# Reshaping an antibody against a sulfur carrier protein

The target is the molybdopterin synthase sulfur carrier subunit from Alphaproteobacteria: MKIFYFSWVREKVGISNEDFSLPQHVTNIEQLAKFLQSKGGGYSDAFADLSVIKAAVNREHVKLDCAISENDEVAFFPPVTGG

The starting binder is an antibody Fv, with heavy and light variable domains: VH: QVQLVQSGAEVKKPGSSVKVSCKASGGSFSDYEYGWVRQAPGQGLEWVGSVHPRYGIPNYARKFQGRVTITADKSSNIAYMELTSLRFEDTAVYYCARAQYLFLKKGKWAMEYLMDVWGQGTTVTVSS VL: QSALTQPPSASGSPGQSVTISCTGTYNDVEIEIVFSWYQQHAGKVPKLMIFEDSKRPSGVPDRFSGSKSGNTASLTVSGLQAEDEADYYCSSEGDGYYGAVFGGGTKLTVL

Folding the sequences together gives this model.
Amino acid sequence: MKIFYFSWVREKVGISNEDFSLPQHVTNIEQLAKFLQSKGGGYSDAFADLSVIKAAVNREHVKLDCAISENDEVAFFPPVTGG
Amino acid sequence: QVQLVQSGAEVKKPGSSVKVSCKASGGSFSDYEYGWVRQAPGQGLEWVGSVHPRYGIPNYARKFQGRVTITADKSSNIAYMELTSLRFEDTAVYYCARAQYLFLKKGKWAMEYLMDVWGQGTTVTVSS
Amino acid sequence: QSALTQPPSASGSPGQSVTISCTGTYNDVEIEIVFSWYQQHAGKVPKLMIFEDSKRPSGVPDRFSGSKSGNTASLTVSGLQAEDEADYYCSSEGDGYYGAVFGGGTKLTVL
Repeated sequence: MKIFYFSWVREKVGISNEDFSLPQHVTNIEQLAKFLQSKGGGYSDAFADLSVIKAAVNREHVKLDCAISENDEVAFFPPVTGG
Repeated sequence: QVQLVQSGAEVKKPGSSVKVSCKASGGSFSDYEYGWVRQAPGQGLEWVGSVHPRYGIPNYARKFQGRVTITADKSSNIAYMELTSLRFEDTAVYYCARAQYLFLKKGKWAMEYLMDVWGQGTTVTVSS
Repeated sequence: QSALTQPPSASGSPGQSVTISCTGTYNDVEIEIVFSWYQQHAGKVPKLMIFEDSKRPSGVPDRFSGSKSGNTASLTVSGLQAEDEADYYCSSEGDGYYGAVFGGGTKLTVL
């Protein structure tokens, strides 16, 4: 899986993207965000409040309950206008 | 039609604070961000920061971190920018703008921050 | 982008075409760099002219066109008119933070 970070999410995490091995029990965006938050440091800061985090899967804007798999591209970013 | 009307000109002493207001009409206040851009005399545009009224989370340019506070009052449709510890170089026109952070459908990942509606500007003069 | 570089001035005669460049420093093979352009007449408020590299808001004449190659955006003003005399700013998302970065501006003079 490849994960991208934009704007202040990128600044807090400290990198623009990473290759990520998806744990078997992480199956949606919310679970992925909480897993990333648990890494500490900049990740904990970036993912502290999921209500201000938006996501996309394979370049489509999604909700936090969207299912994910190992071959997906995922992005995290601030709230957007119009989707 | 969205319109942004800003508070009047301010003359301030060094070390004081200024609070500029920006009233939005004709649109959905909580669906957009409100950004602040300043322009010193004879200089270019400089982004100061923004707030999203729905989420209440401001963002500040690093240069202004610690001196600026940007807020929004959803009940009155007014955005505010307060700048503290004023210096002579803070003399500028301060614009508010309705801002959008857009996710773009392109061949690569793409996002854009743009400001499509601008207030008339508020002149802040810092003078002793 | 941490910085956007524009020429400080440009000029042309009525009816000519003028192109203003804007070059950023950020480049990523996975992320597309997107530019916008603002026009500001002397003593007036800025106005959005181009977004998403080449799109025009409603009311902007089609003689204003935008393009991009790599990290360099271009604003072309064709059929130059006296009222096009203004300052032009490119803008892009700031590197590693939220919000906009502006170029230094280009003063377009119509002779």

The site centers on target strands bearing the hydrophobic Phe4, Phe6, Ala56, Ala75 and Phe77, along with the acidic Glu73. Around them lie a helix with Trp8, Arg10 and Glu11, a polar loop from Arg59 to His61, and a tail from Pro78 to Gly83.

Binder residues are marked heavy or light, and numbering runs sequentially along each chain rather than by an antibody scheme. Every structure and binding effect here is computed, not measured. Each round modifies the baseline, the best design so far.

## 1. Heavy Gln100Lys/Leu104Phe/Lys106Phe

In CDR-H3, heavy Gln100 rests against target Thr81, heavy Lys106 grazes target Arg59, and heavy Leu104 has no lasting contact. What does replacing all three do to the interaction?

It is predicted to loosen it greatly, so the baseline stays. The variant has no reliably modelled pose, leaving no contacts to show which substitution is responsible.

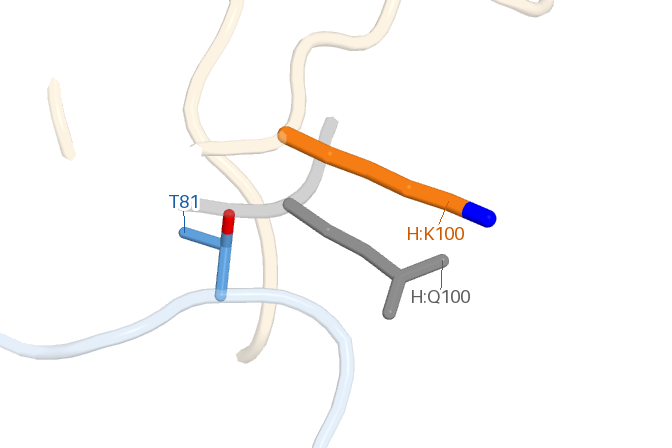
Heavy Gln100Lys beside target Thr81, with the old side chain gray, the new one orange and the target blue. The close-ups each come from a single predicted structure, whose polar contacts are dashed; the text goes by what most predictions agree on, which may be fewer bonds.

## 2. Heavy Lys105Asn

Heavy Lys105, in CDR-H3, forms a salt bridge with target Glu60. In which direction does asparagine push binding?

Downward, in the prediction, and lysine stays. Asparagine only brushes target Arg59, while heavy Tyr32 and Gln100 lose touch with target Thr81. A short, neutral side chain cannot replace the charge pair, which probably explains the decline.

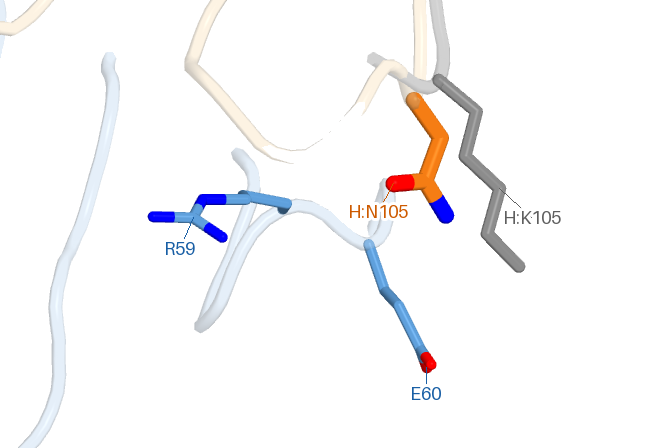
Heavy Lys105Asn with target Arg59 and Glu60.

## 3. Heavy Tyr101Phe/Gly107Pro and light Tyr97Ser

In CDR-H3, heavy Tyr101 lies against target Ser7 and Pro78 and pairs backbones with Thr81, while the backbone of heavy Gly107 hydrogen-bonds to target Arg59. Light Tyr97, in CDR-L3, skims target Ser7, Trp8 and Glu11. True or false: these substitutions cost some binding?

False; predicted binding improves, and all three enter the baseline. Heavy Phe101 keeps the old contacts, reaches target Phe77 and Val80, and adds a backbone hydrogen bond to Thr81. Heavy Pro107 retains the bond to Arg59, and light Ser97 makes no stable contact. Elsewhere, heavy Asp31 and Tyr32 meet target Gly82 and heavy Phe103 reaches target His61, though heavy Tyr32 and Gln100 leave Thr81.

Phenylalanine may suit its nonpolar neighbors, and proline may stiffen the loop, but this round cannot separate their effects.

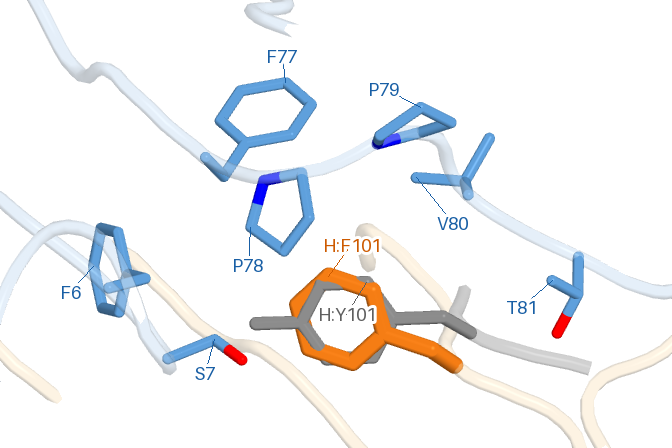
Heavy Tyr101Phe among target Ser7, Phe77, Pro78, Val80 and Thr81.

## 4. Heavy Met111Arg

Heavy Met111, in CDR-H3, lies across the rings of target Phe6 and Phe77. Does binding drop with arginine here?

Yes, computed binding drops sharply, and methionine stays. No dependable bound structure emerges. A likely cause is the cost of burying a charge against a hydrophobic surface.

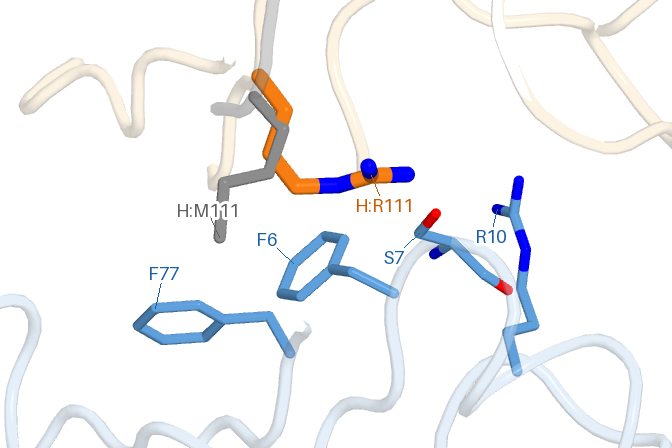
Heavy Met111Arg near target Phe6, Ser7, Arg10 and Phe77.

## 5. Heavy Lys105Phe

Heavy Lys105 still pairs with target Glu60. What does an aromatic ring in its place do to the interaction?

It loosens the modelled interaction severely, and the baseline is unchanged. The ring contacts target Arg59, Glu60 and His61, but the salt bridge is gone. Heavy Phe103 trades target Arg59 for Phe6, and heavy Asp31 loses its bond to target Gly82. With both a polar and an aromatic replacement falling short, the positive charge seems to be what matters.

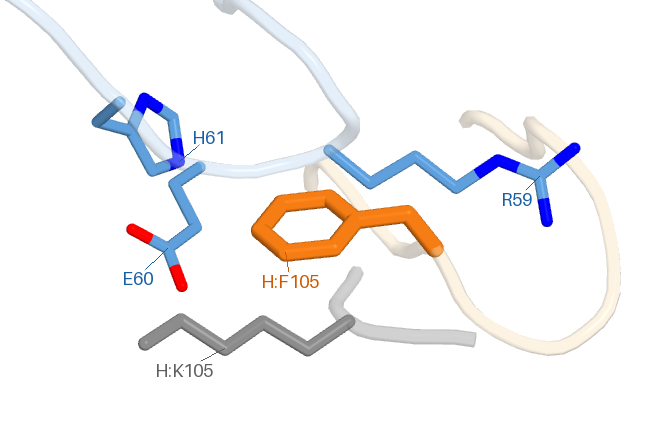
Heavy Lys105Phe with target Arg59, Glu60 and His61.

## 6. Heavy Ile57Thr/Asn59Gln and light Tyr98Trp

Heavy Ile57 and Asn59, in CDR-H2, both touch target Trp8, and the isoleucine also meets target Val52. Light Tyr98, in CDR-L3, sits against target Ser7, Trp8 and Glu11. Which way do these substitutions move binding?

The prediction moves down, and none is kept. Heavy Gln59 still reaches Trp8, but heavy Thr57 retains only Val52, and light Trp98 finds no consistent contact. Thinner coverage of the target helix is a plausible cause, though no single substitution can be blamed.

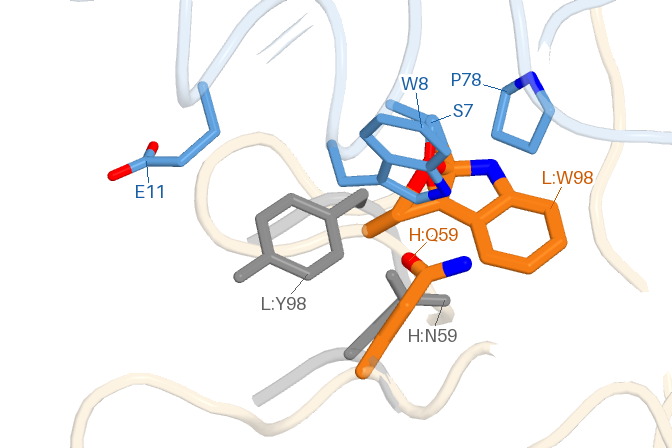
Light Tyr98Trp and heavy Asn59Gln around target Ser7, Trp8, Glu11 and Pro78.

## 7. Heavy Trp109Phe

Heavy Trp109, in CDR-H3, spreads over target Phe4, Phe6, Ala56, Asn58, Arg59, Glu73, Val74 and Ala75, and hydrogen-bonds to Glu73. True or false: phenylalanine gives up some binding?

True, binding is predicted to weaken, so tryptophan stays. The smaller ring loses Ala56, Asn58, Val74 and the hydrogen bond, and light Tyr98 comes away from the target. This broad patch appears to need the larger ring.

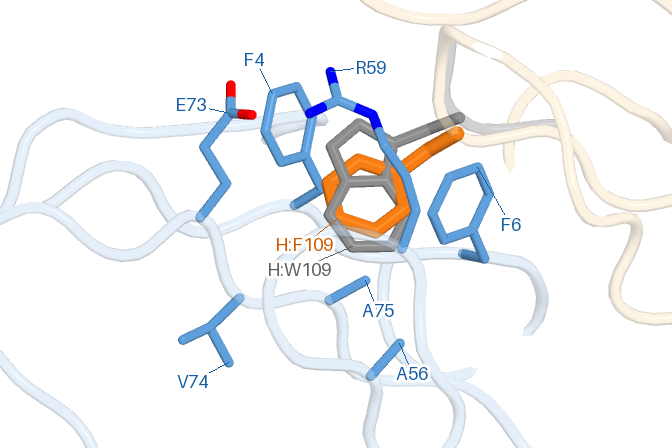
Heavy Trp109Phe over target Phe4, Phe6, Ala56, Arg59, Glu73, Val74 and Ala75.

## 8. Heavy Pro107Gly

Heavy Pro107 hydrogen-bonds to target Arg59 through its backbone. Does binding fall when the original glycine returns?

Yes, it falls steeply in the calculation, and proline is retained. Glycine makes the same bond, but heavy Trp109 loses its bond to target Glu73 and its contact with Val74, and heavy Asp31 releases target Gly82. This reversal isolates the value of proline, which probably holds the loop in a shape that positions other residues.

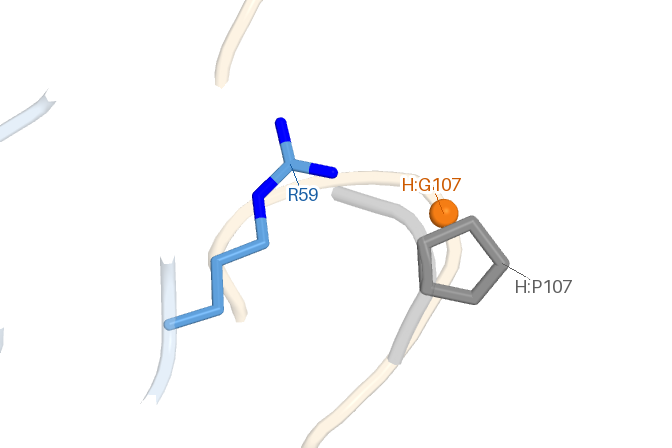
Heavy Pro107Gly beside target Arg59.

## 9. Heavy Asp31Tyr/Phe103Met and light Ser97Phe

Heavy Asp31, in CDR-H1, pairs backbones with target Gly82. Heavy Phe103, in CDR-H3, touches target Ala56, Arg59 and His61, while light Ser97 has no regular partner. How does the interaction respond to changing all three?

It is predicted to tighten, and this variant becomes the baseline. Heavy Tyr31 leans on Gly82, heavy Met103 meets target Ala56 and Phe77, and light Phe97 reaches target Phe6. New polar links join heavy Tyr55 to target Lys54, light Asp28 to target Arg10, and light Gly96 to target Ser7. Wider coverage of the aromatic patch may help, but the credit belongs to the group.

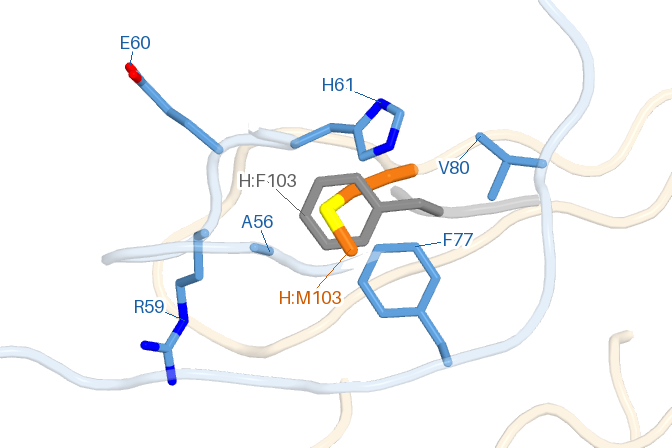
Heavy Phe103Met among target Ala56, Arg59, His61 and Phe77.

## 10. Heavy Trp109Tyr

In this baseline, heavy Trp109 covers target Phe4, Phe6, Ala56, Arg59 and Ala75. In which direction does tyrosine push binding?

Far downward, by the prediction, so it is discarded. Tyrosine hydrogen-bonds to target Glu73 but loses Ala56, as does heavy Met103, and heavy Tyr55 loses its bond to target Lys54. The new hydrogen bond apparently cannot make up for a smaller ring, and the hydroxyl may be costly to bury.

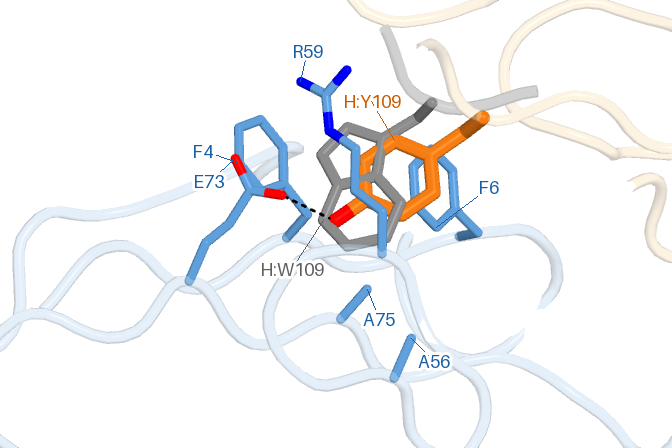
Heavy Trp109Tyr with target Phe4, Phe6, Ala56, Arg59, Glu73 and Ala75.

## 11. Heavy Trp109Phe

Heavy Trp109 covers that same patch and, unlike in round 7, has no hydrogen bond to target Glu73. True or false: phenylalanine costs binding in this setting?

True, modelled binding declines, and tryptophan stays. Phenylalanine touches Glu73 but misses target Ala56, and heavy Met103 and Tyr55 lose the same contacts as in round 10. That points to tryptophan's size and shape as its likely advantage.

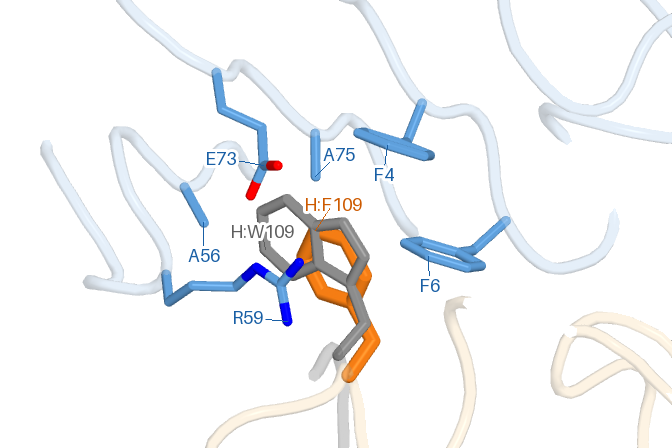
Heavy Trp109Phe against target Phe4, Phe6, Ala56, Arg59, Glu73 and Ala75.

## 12. Heavy Phe101Tyr/Trp109Phe/Glu112Leu

Within CDR-H3, heavy Phe101 touches target Val80 and hydrogen-bonds to Thr81, heavy Trp109 covers the target strands, and heavy Glu112 has no persistent contact. Does binding drop when all three change?

Yes, the predicted drop is large, and the baseline stands. Heavy Tyr101 adds target Ser7 and Pro78, heavy Phe109 again misses target Ala56, and heavy Leu112 remains unengaged. The polar links to target Lys54 and Arg10 disappear. Losing tryptophan probably contributes, but the other substitutions' shares are unresolved.

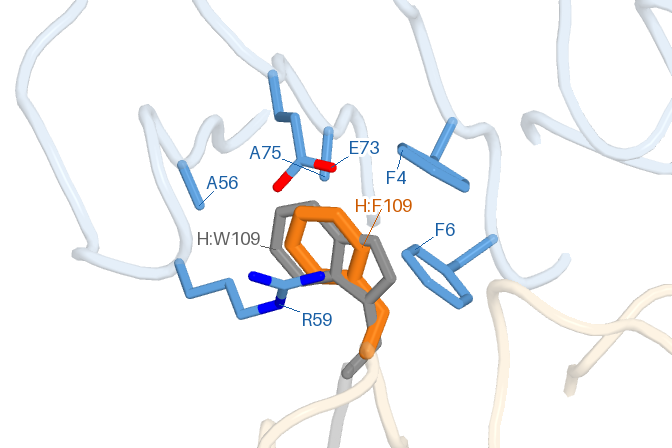
Heavy Trp109Phe near target Phe4, Phe6, Ala56 and Glu73.

## 13. Heavy Met103Phe

Heavy Met103 contacts target Ala56 and Phe77. What does restoring phenylalanine do to the interaction?

It tightens the computed interaction and joins the baseline. The ring keeps both contacts and adds target Arg59, Glu60 and His61, apparently bridging the strands and the polar loop. This suggests that the gain in round 9 comes from heavy Tyr31, light Phe97 or both, despite the methionine.

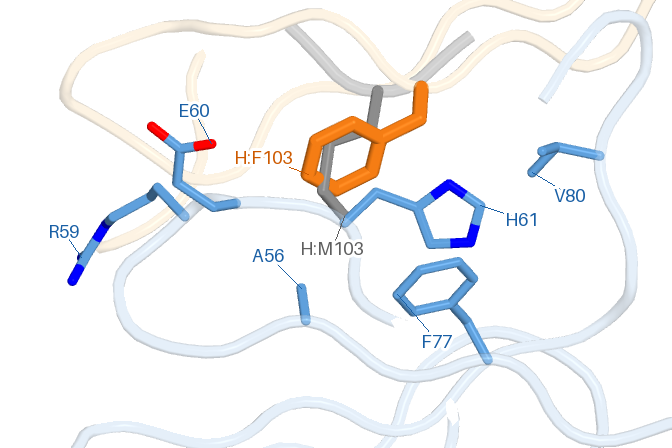
Heavy Met103Phe with target Ala56, Arg59, Glu60, His61 and Phe77.

## 14. Heavy Glu33Tyr

Heavy Glu33, in CDR-H1, makes only glancing contact with target Pro79. Which way does tyrosine move binding?

Upward, according to the prediction, and it is carried forward. Tyrosine hydrogen-bonds to the backbone of Pro79 and lies against both Pro79 and Thr81, although heavy Gln100 loses its Thr81 contact. The target's tail seems to suit a side chain that combines a flat surface with a hydrogen-bond donor.

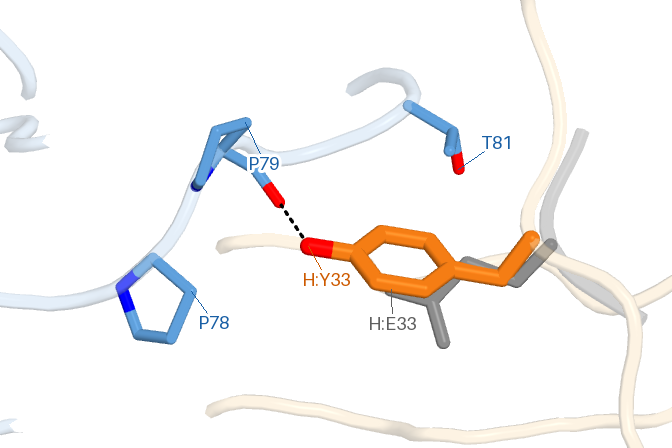
Heavy Glu33Tyr beside target Pro78, Pro79 and Thr81.

## 15. Heavy Tyr31Leu/Ile57Phe/Phe103Ala

Heavy Tyr31 now touches target Thr81 and hydrogen-bonds to its backbone. Heavy Ile57 meets target Trp8 and Val52, and heavy Phe103 spans the strands and polar loop. True or false: this combination sacrifices binding?

True, the expected loss is large, and all three are dropped. Heavy Leu31 only skims target Thr81 and Gly82, heavy Phe57 keeps Trp8 alone, and heavy Ala103 scarcely reaches target Val80. Each position gives up contact, so each may share the blame.

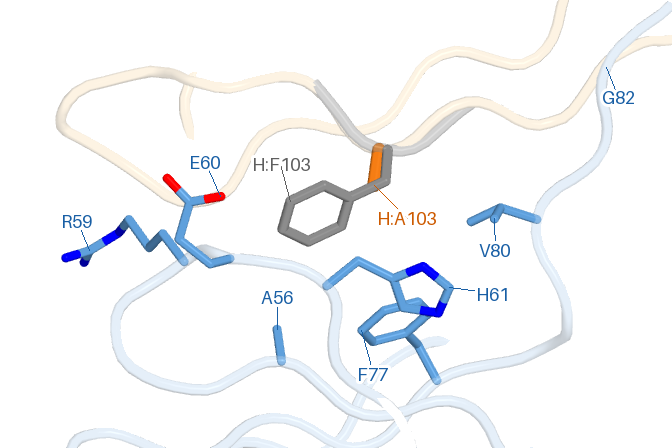
Heavy Phe103Ala with target Ala56, Arg59, His61, Phe77 and Val80.

## 16. Heavy Leu102Tyr/Lys108Asp and light Tyr26Arg

In CDR-H3, heavy Leu102 brushes target Thr81 through Gly83, and heavy Lys108 grazes target Arg59. Light Tyr26, in CDR-L1, has no settled contact in this baseline. Does binding fall with these substitutions?

Yes, predicted binding falls a long way, and the baseline stays. Heavy Tyr102 just reaches target Val80, heavy Asp108 just reaches Arg59, and light Arg26 finds no partner. Heavy Tyr33, Phe101 and Phe103 lose some contact while heavy Tyr31 and Tyr32 gain some. These mixed shifts do not explain so large a loss.

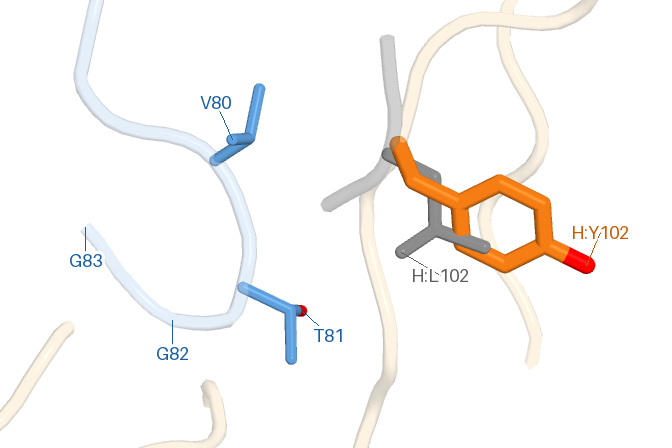
Heavy Leu102Tyr along target Val80, Thr81, Gly82 and Gly83.

## 17. Light Glu30Ile

Light Glu30, in CDR-L1, touches target Phe4 and forms a salt bridge with target Arg59, but sits near the like charge of target Glu73. What does isoleucine do to the interaction?

Nothing notable; the predicted interaction holds, and the baseline keeps glutamate. Isoleucine retains the Phe4 contact, and heavy Tyr31 picks up target Gly82. Removing an attraction and a repulsion together may roughly cancel out.

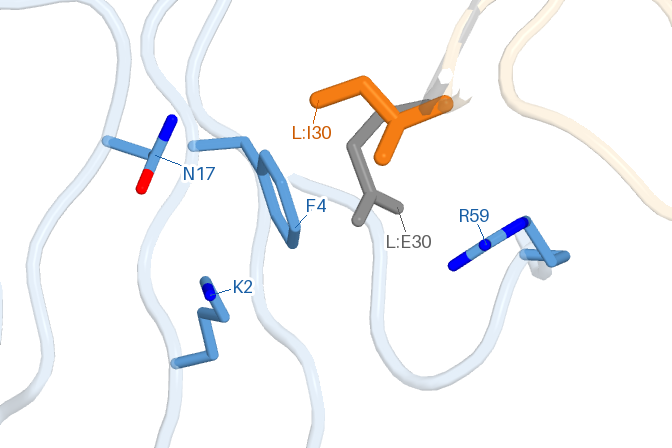
Light Glu30Ile near target Lys2, Phe4, Asn17 and Arg59.

## What this target wants

The best design is the one from round 14, predicted to bind far better than the start. It carries heavy Asp31Tyr/Glu33Tyr/Tyr101Phe/Gly107Pro and light Tyr97Phe.

Its sequence is: VH: QVQLVQSGAEVKKPGSSVKVSCKASGGSFSYYYYGWVRQAPGQGLEWVGSVHPRYGIPNYARKFQGRVTITADKSSNIAYMELTSLRFEDTAVYYCARAQFLFLKKPKWAMEYLMDVWGQGTTVTVSS VL: QSALTQPPSASGSPGQSVTISCTGTYNDVEIEIVFSWYQQHAGKVPKLMIFEDSKRPSGVPDRFSGSKSGNTASLTVSGLQAEDEADYYCSSEGDGFYGAVFGGGTKLTVL

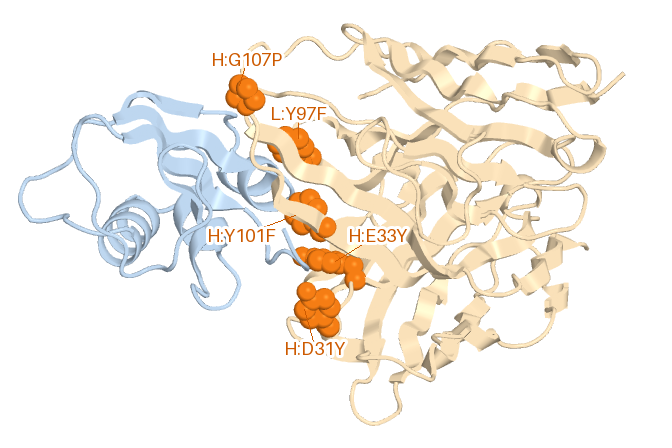
The final complex, with the target pale blue, the binder pale orange and side chains that differ from the start as orange spheres.

The predictions favor a hydrophobic CDR-H3 laid over the target's strands: tryptophan at heavy 109 for breadth, phenylalanine at heavy 103 to reach the polar loop, and methionine at heavy 111 against target Phe77. They also favor proline at heavy 107, probably for loop shape, and lysine at heavy 105 opposite target Glu60.

Along the target's tail, tyrosine at heavy 33 is favored in its own right. Heavy Tyr31 and Phe101 on the tail, and light Phe97 on target Phe6, have support only as parts of combinations. At the target helix, the best design keeps heavy Ile57 and light Tyr98 against Trp8, plus a salt bridge from heavy Arg62 to Glu11 that no round tests.

The predictions argue against smaller rings at heavy 109, arginine at heavy 111, glycine at heavy 107 and neutral residues at heavy 105. Even positions with little direct contact deserve caution, since changing several together can sharply reduce predicted binding.